The binder, a nanobody, covers a largely helical surface of an aldolase from Aurantimonadaceae, where exposed hydrophobic side chains lie among charged ones.

The target's sequence is: MSLRDRGDDFEARFAHDADLRFRVESRATKLLGLWAAGRLGRSGDPAETYAADLVRHDLGAAGSDDVVDKVTADLAGQASREEVVRQLGAARLEAERQIRAQ

The starting nanobody's sequence is: QVQLVESGGGLVQAGGSLRLSCAASGFNKDGDIMAWYRQAPGKEREWVAAISLEPNHQRYADSVKGRFTISRDNAKNTVYLQMNSLKPEDTAVYYCNVMQLKSSDRFPEYWGQGTQVTVSA

The predicted pose of the binder on its target:
């Protein structure tokens, strides 16, 4: 299963649900940021700050690749871009689960 | 404790304009995301626009791009939605939302009670 296929499934599932799509994306971006902060050895407020900054970055981005590129660059080789894409996919699934459980 | 109060809704003819306001209290953080959502009768709620202040970013749903503008008055802790070129399909209850980005327990979101916008043909 390719990373492109997983990304296409996400878009198809939420193509007509603008409320859920925006909330899932925002929460997924924060979850990705917390994962990345952990890889950088950050916890507590420094980790929360990194993740919050990432969500704001995503708000201004033209597409999801900007978030992946930023996290990959911030990790400076500690994870490949492919690993970051995989982690974003997992974050989107978890974010959807959390929002639907609300 | 965050509280949100929307105002500025009303009845307007197609092509007209309205400006919605959302006053926030108990909260004054530049970095959180404030947003507008709307819900038409019998439909699910949909996101309309979002804004952050520092850095200042805005994003809009495709259905309102070019017609709606979200802005924030950081001194008054108030978010605005300027709605121009209104169409009957914009008829809905409009809700203000805050998404707190820094929370140790969860991703808390806060919602206002809504303000009705009705656009007549």
């Amino acid at each position: 299963m390719s990373l492109r296929d997983r990304g296409d499934d996400f878009e198809a599932r939420f193509a007509h649900d603008a409320d859920l799509r925006f909330r899932v994306e925002s929460r997924a971006t924060k979850l990705l940021g917390l994962w990345a902060a952990g890889r950088l050895g950050r916890s507590g407020d420094p980790a929360e700050t990194y993740a919050a900054d990432l969500v704001r970055h995503d708000l201004g981005a033209a597409g999801s690749d900007d978030v992946v590129d930023k996290v990959t660059a911030d990790l400076a080789g500690q994870a490949s871009r492919e690993e970051v894409v995989r982690q974003l996919g997992a974050a989107r699934l978890e974010a959807e689960r959390q929002i639907r459980a609300q | 404790q965050v509280q949100l109060v929307e105002s500025g809704g009303g009845l307007v003819q197609a092509g007209g304009s309205l400006r919605l306001s959302c006053a926030a209290s108990g909260f004054n953080k530049d970095g959180d995301i404030m947003a507008w959502y709307r819900q038409a009768p019998g439909k699910e709620r949909e996101w309309v626009a979002a804004i952050s202040l520092e850095p200042n970013h805005q994003r809009y749903a495709d259905s309102v791009k070019g017609r709606f503008t979200i802005s924030r008055d950081n001194a008054k802790n108030t978010v605005y939605l300027q709605m121009n070129s209104l169409k009957p399909e914009d008829t809905a209850v409009y809700y203000c939302n805050v998404m707190q980005l820094k929370s140790s327990d969860r991703f808390p979101e806060y919602w206002g009670q809504g303000t009705q916008v009705t656009v007549s043909a």

All structures and binding effects here are computed rather than measured, and may be mistaken. Each variant is compared with its parent, the best design up to that point. Target residues are always identified as such, and all others belong to the binder.

How would you characterise the impact of Q100D on the bound state? Its predicted stability is essentially unaltered. Neither glutamine nor aspartate makes a lasting contact from this CDR3 position. Nearby, Lys102 loses its links to target Asp45 and Glu48 and its hydrogen bond to target Thr49, at no evident cost. The parent stays.

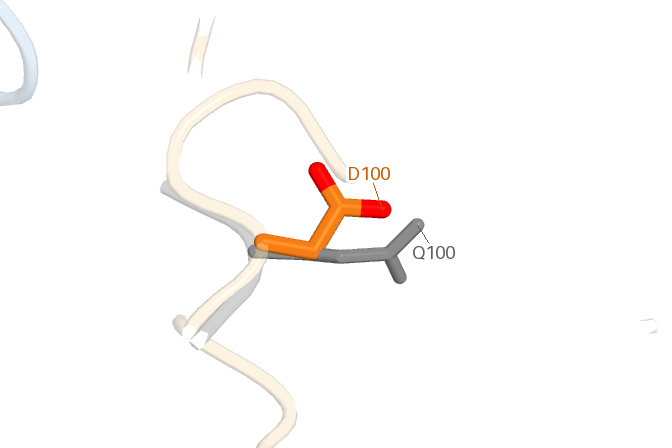
Q100D is shown with the old side chain gray and the new one orange; target residues, blue in close-ups, are too distant to appear. Here and below, any dashes link polar atoms that lie close in one sampled model; the text follows the consensus of the predictions, so the two can differ.

Does the G31R and S52G variant improve binding? No, it is a large predicted regression. In the parent, Gly31 in CDR1 makes a backbone hydrogen bond to target Arg56, and Ser52 in CDR2 rests against the same arginine. The variant cannot be placed reliably, so disruption there is only an inference, and either substitution could be responsible.

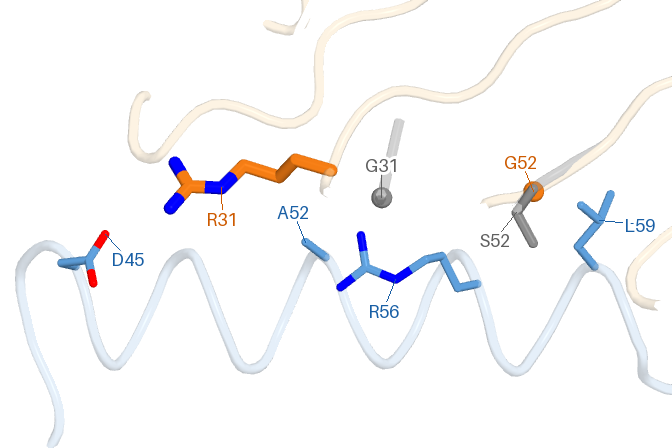
G31R and S52G are overlaid on the parent's pose, with target Asp45, Ala52, Arg56 and Leu59.

How does S103V look for binding? Unremarkable, with predicted binding about the same. Serine and valine alike only graze target Lys30 and Glu48 from CDR3, so the added hydrophobic surface probably finds little to cover. Serine is retained.

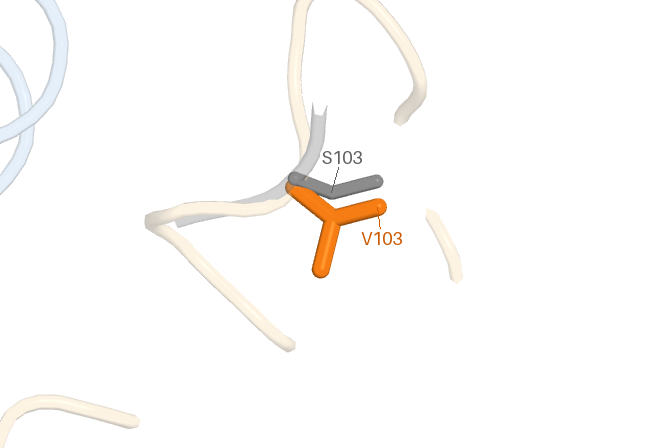
S103V is shown with no target residue near enough to draw.

What does A50P do to the bound state? It is predicted to destabilise it. Proline lies against target Phe22, as alanine does, but Gly31, Ser52 and Glu54 lose contacts with target Arg56. Its rigid ring may distort CDR2, and new hydrogen bonds from Asp30 and Tyr37 apparently fail to compensate.

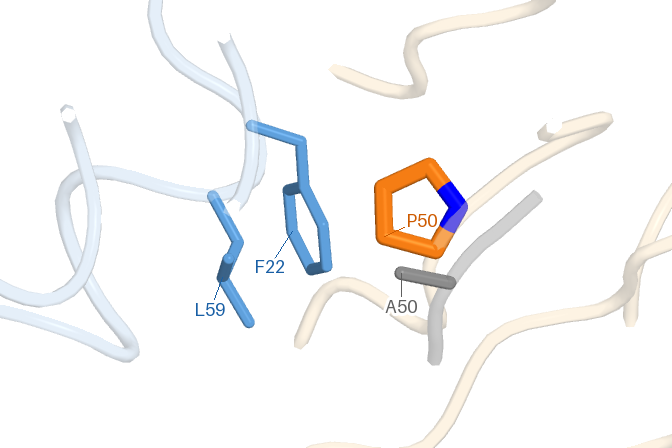
A50P is shown with target Phe22 and Leu59.

Does R106G represent an improvement in binding? Yes, a predicted improvement, and this variant becomes the parent. Arg106 in CDR3 has no stable partner, whereas Gly106 makes a backbone hydrogen bond to target Lys30. Arg59 also gains a salt bridge to target Glu25. Glycine's flexibility, or the removal of positive charge near a basic patch, may let the loop settle.

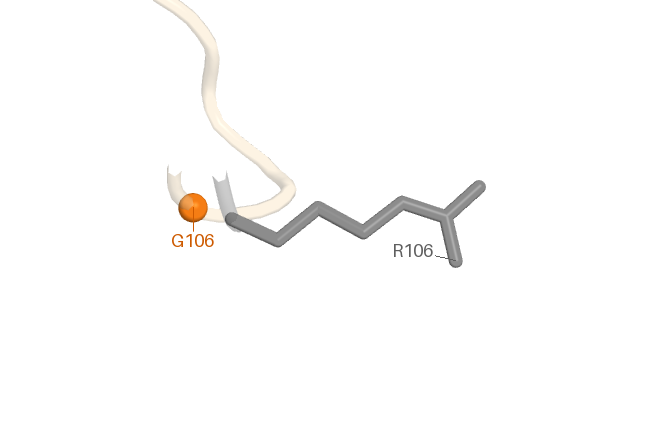
R106G is shown with no target residue within drawing range.

How do D32E and A50G look together? Very poor: predicted binding deteriorates sharply. Position 32 in CDR1 loses its faint contact with target Arg56, and Gly50 hardly reaches target Phe22, although Ile33 now meets that ring. Removing alanine's methyl group may loosen the hydrophobic packing, but the two effects cannot be separated.

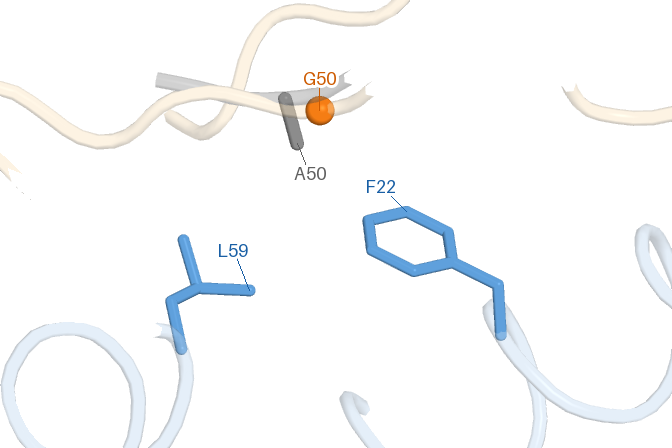
A50G is shown with target Phe22 and Leu59.

How do P55D and F107I affect the bound state? It is stabilised in the prediction, and both are carried forward. Where Pro55 in CDR2 simply leans on target Arg56, aspartate forms a salt bridge. In CDR3, Ile107 preserves phenylalanine's contacts with target Ser26, Arg27 and Lys30. Glu54 and His57 also gain contacts with target Arg56. Charge pairing is a plausible explanation, though neither substitution is tested alone.

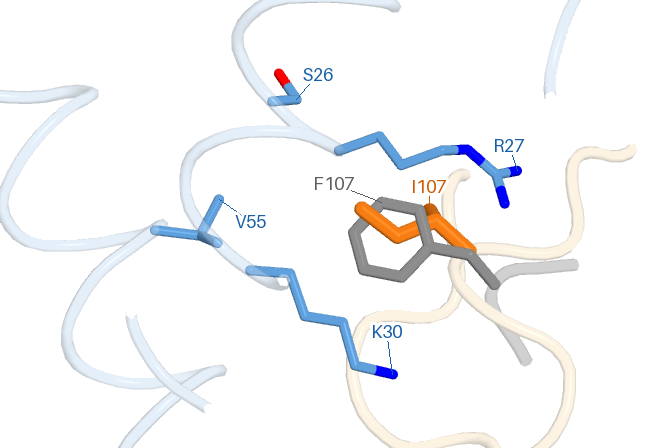
F107I is shown with target Ser26, Arg27, Lys30 and Val55.

Is the K29F and H57S variant an improvement? No; predicted binding is neither better nor worse, and the parent stays. Position 29 in CDR1 makes no persistent contact either way. Ser57 in CDR2 gives up histidine's hydrogen bond to the backbone of target Arg56 and most of its packing against target Leu59 and Gly60. A new salt bridge from Arg59 to target Asp58 may offset this.

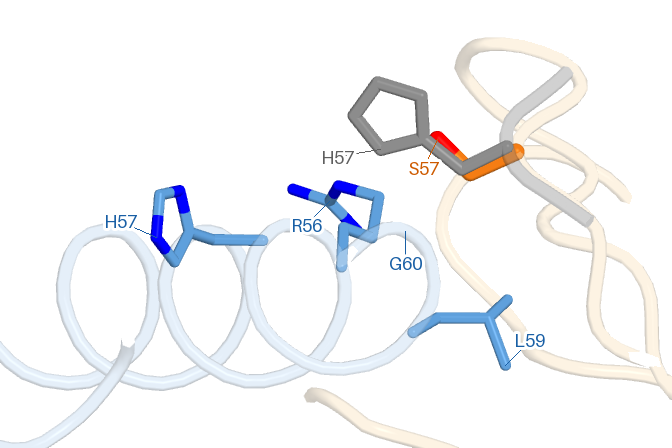
The binder's H57S is shown with target Arg56, His57, Leu59 and Gly60.

How do Q58I and I107V look for binding? Promising: predicted binding improves, and this becomes the parent. Position 58 in CDR2 still only brushes the target. The smaller Val107 lets go of target Ser26 but holds target Arg27 and Lys30. Elsewhere, Met99 gains contact with target Arg23, and His57 trades its hydrogen bond to target Arg56 for packing. These modest shifts do not clearly explain the gain.

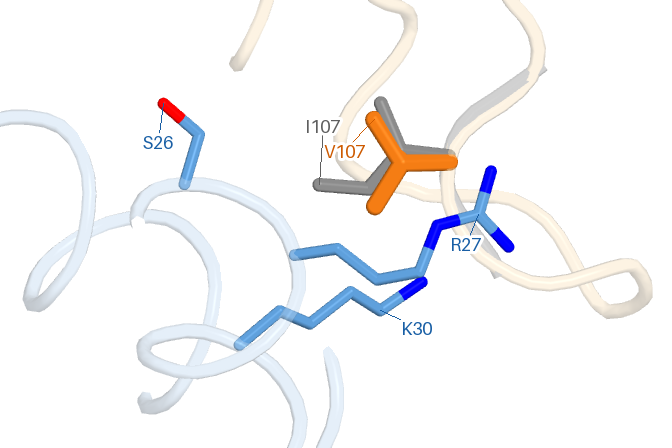
I107V is shown with target Ser26, Arg27 and Lys30.

What is the impact of S52K with V107I on the bound state? It is predicted to be greatly destabilised, and no dependable arrangement emerges. In the parent, Ser52 touches target Arg56, while Val107 lies against target Arg27 and Lys30. Since an earlier parent accommodates Ile107, suspicion falls on the long, positive lysine, which could crowd and repel target Arg56.

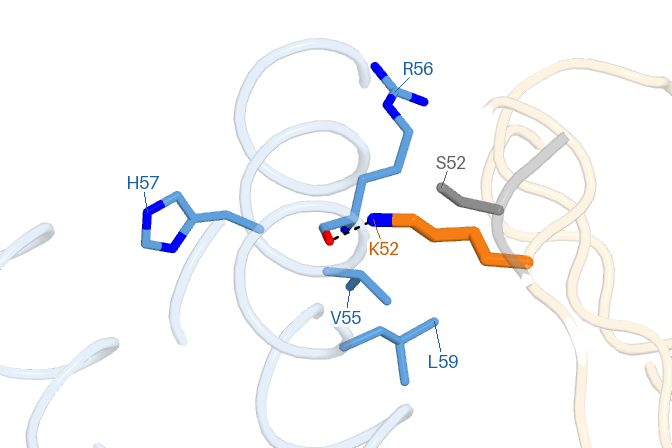
S52K is shown with target Val55, Arg56, His57 and Leu59.

Does combining I33S and D55S improve binding? No, the prediction is a severe regression, with the binder's placement uncertain. The parent's Ile33, in CDR1, nestles against target Leu59, and Asp55 pairs with target Arg56. Serine offers neither the hydrophobic bulk nor the charge, so either loss could matter.

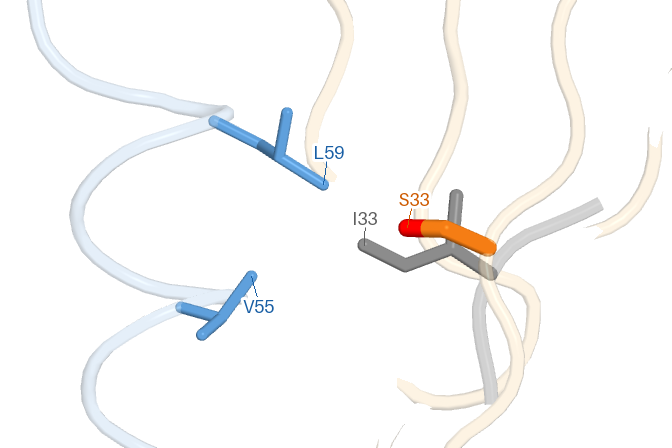
I33S is shown with target Val55 and Leu59.

How does E54K look for binding? Unremarkable: predicted binding is about level, and glutamate stays. Glu54 in CDR2 forms a salt bridge with target Arg56 but sits near the like charge of target Asp53. Lysine keeps the packing while moving the charge conflict to that arginine, so the effects may roughly cancel.

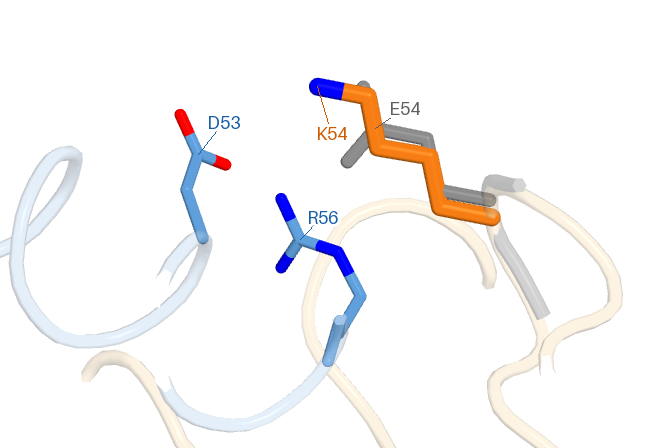
E54K is shown with target Asp53 and Arg56.

How would you characterise the impact of H57S alone? The modelled bound state is destabilised. Histidine fits against target Arg56, Leu59 and Gly60, while serine retains only the leucine. Glu54 and Asp55 also lose their salt bridges to target Arg56, and Ile33 parts from target Leu59. These wider losses do not accompany the neutral K29F and H57S pair, suggesting that histidine's value depends on the surrounding sequence.

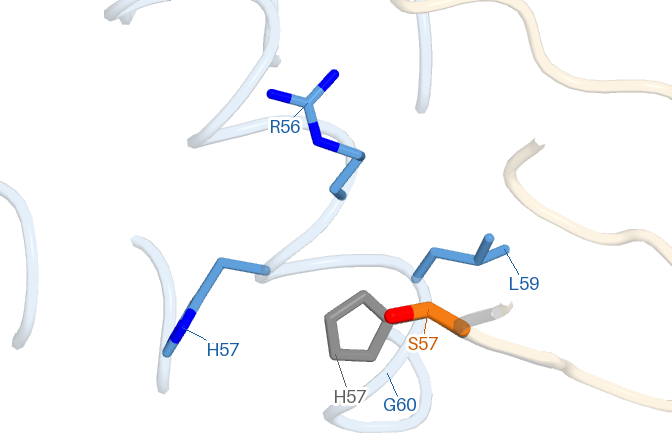
The binder's H57S appears beside target Arg56, His57, Leu59 and Gly60.

Is the L101E and G106Q variant an improvement? No, it is a large computed regression, without a trustworthy bound structure. Both parent residues make backbone hydrogen bonds to target Lys30, and Leu101 covers target Ala52 and Val55. Glutamate may suit that nonpolar patch poorly, and glutamine may restrict CDR3, but neither effect is isolated.

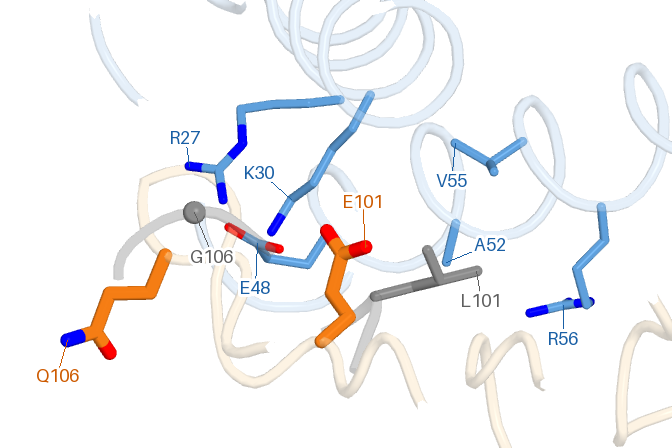
L101E and G106Q are overlaid on the parent's pose, with target Arg27, Lys30, Glu48, Ala52, Val55 and Arg56.

How do D55V and S103R look for binding? Poor; predicted binding deteriorates. Val55 loses both aspartate's salt bridge and its packing with target Arg56, while Arg103 keeps serine's backbone hydrogen bond to target Lys30. The lost charge pair seems the likelier cause, although arginine near that lysine could contribute.

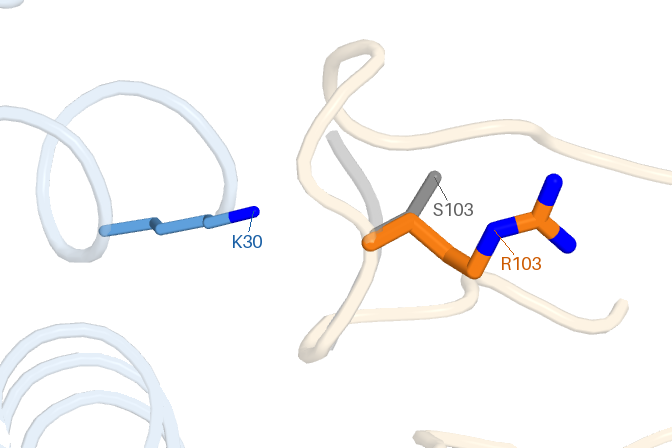
S103R is shown with target Lys30.

What do H57D and V107E do to the bound state? They are predicted to destabilise it strongly. Asp57 stays against target Leu59 and Gly60 but loses target Arg56. Glu107 gives up valine's hold on target Arg27 and Lys30, and neighbouring Gly106 loses its hydrogen bond. Neither new acid forms a salt bridge, despite the basic residues nearby.

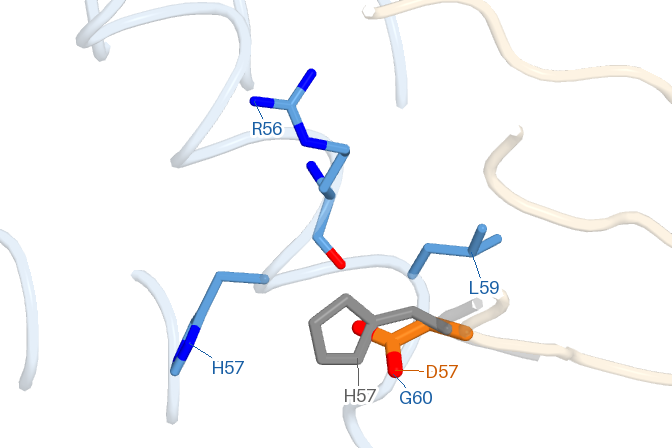
The binder's H57D is shown with target Arg56, His57, Leu59 and Gly60.

Does L101Y with V107E improve binding? No, it is a large predicted regression. Tyr101 keeps leucine's contacts with target Lys30 and Val55 but exchanges target Ala52 for target Ser26. Glu107 forms salt bridges with target Arg27 and Lys30, yet loses valine's backbone hydrogen bond, while framework Tyr37 and Arg45 lose packing. Tyrosine's bulk or the cost of stripping water from glutamate may outweigh the new charge pairs.

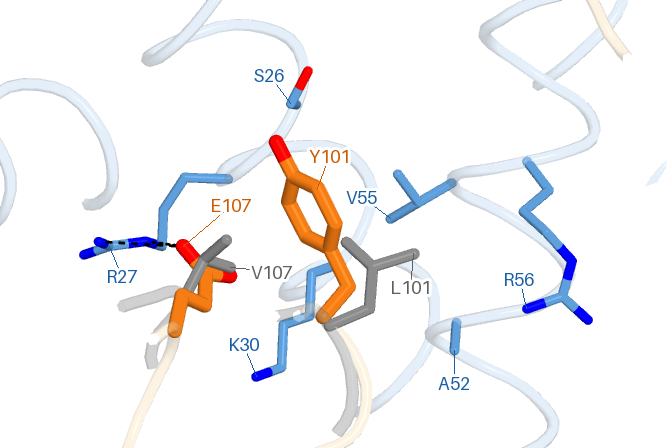
L101Y and V107E are shown with target Ser26, Arg27, Lys30, Ala52, Val55 and Arg56.

The best design overall carries P55D, Q58I, R106G and F107V, the last reached by way of isoleucine. It is predicted to bind far better than the starting nanobody, with a confidently modelled interface.

Its sequence is: QVQLVESGGGLVQAGGSLRLSCAASGFNKDGDIMAWYRQAPGKEREWVAAISLEDNHIRYADSVKGRFTISRDNAKNTVYLQMNSLKPEDTAVYYCNVMQLKSSDGVPEYWGQGTQVTVSA

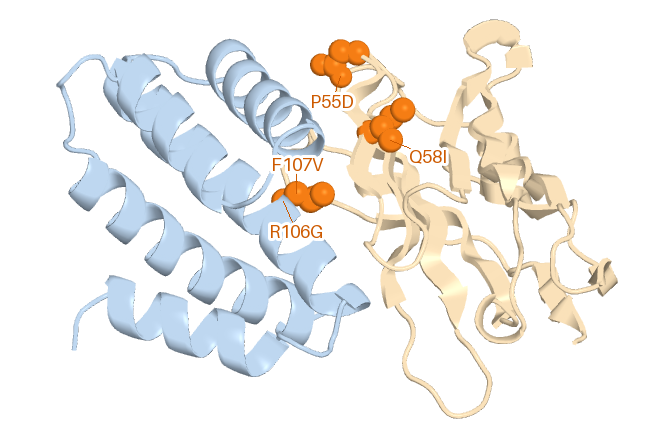
The final complex is shown with the target pale blue, the binder pale orange and side chains that differ from the start as orange spheres.

The predictions favor a binder that surrounds target Arg56 with a small Ser52, an acidic Asp55 and the ring of His57, while position 54 accepts either charge. Ile33, Trp47 and Ala50 supply nonpolar cover for target Phe22 and Leu59. In CDR3, they favor leucine at 101 over target Ala52 and Val55, glycine at 106 beside target Lys30, and a compact, branched hydrophobic residue at 107. Arg45 and Glu109 add salt bridges to target Asp19 and Arg23 respectively, and Arg59 bonds to the target's backbone, although no variant tests these.

The changes to avoid are proline at 50 and, in the final context, serine at 57. Paired substitutions also argue, less directly, against glycine at 50, glycine or lysine at 52, removing the charge at 55, and glutamate at 101 or 107. On this surface, the predictions favor added charge pairs only where packing and backbone hydrogen bonds survive alongside them.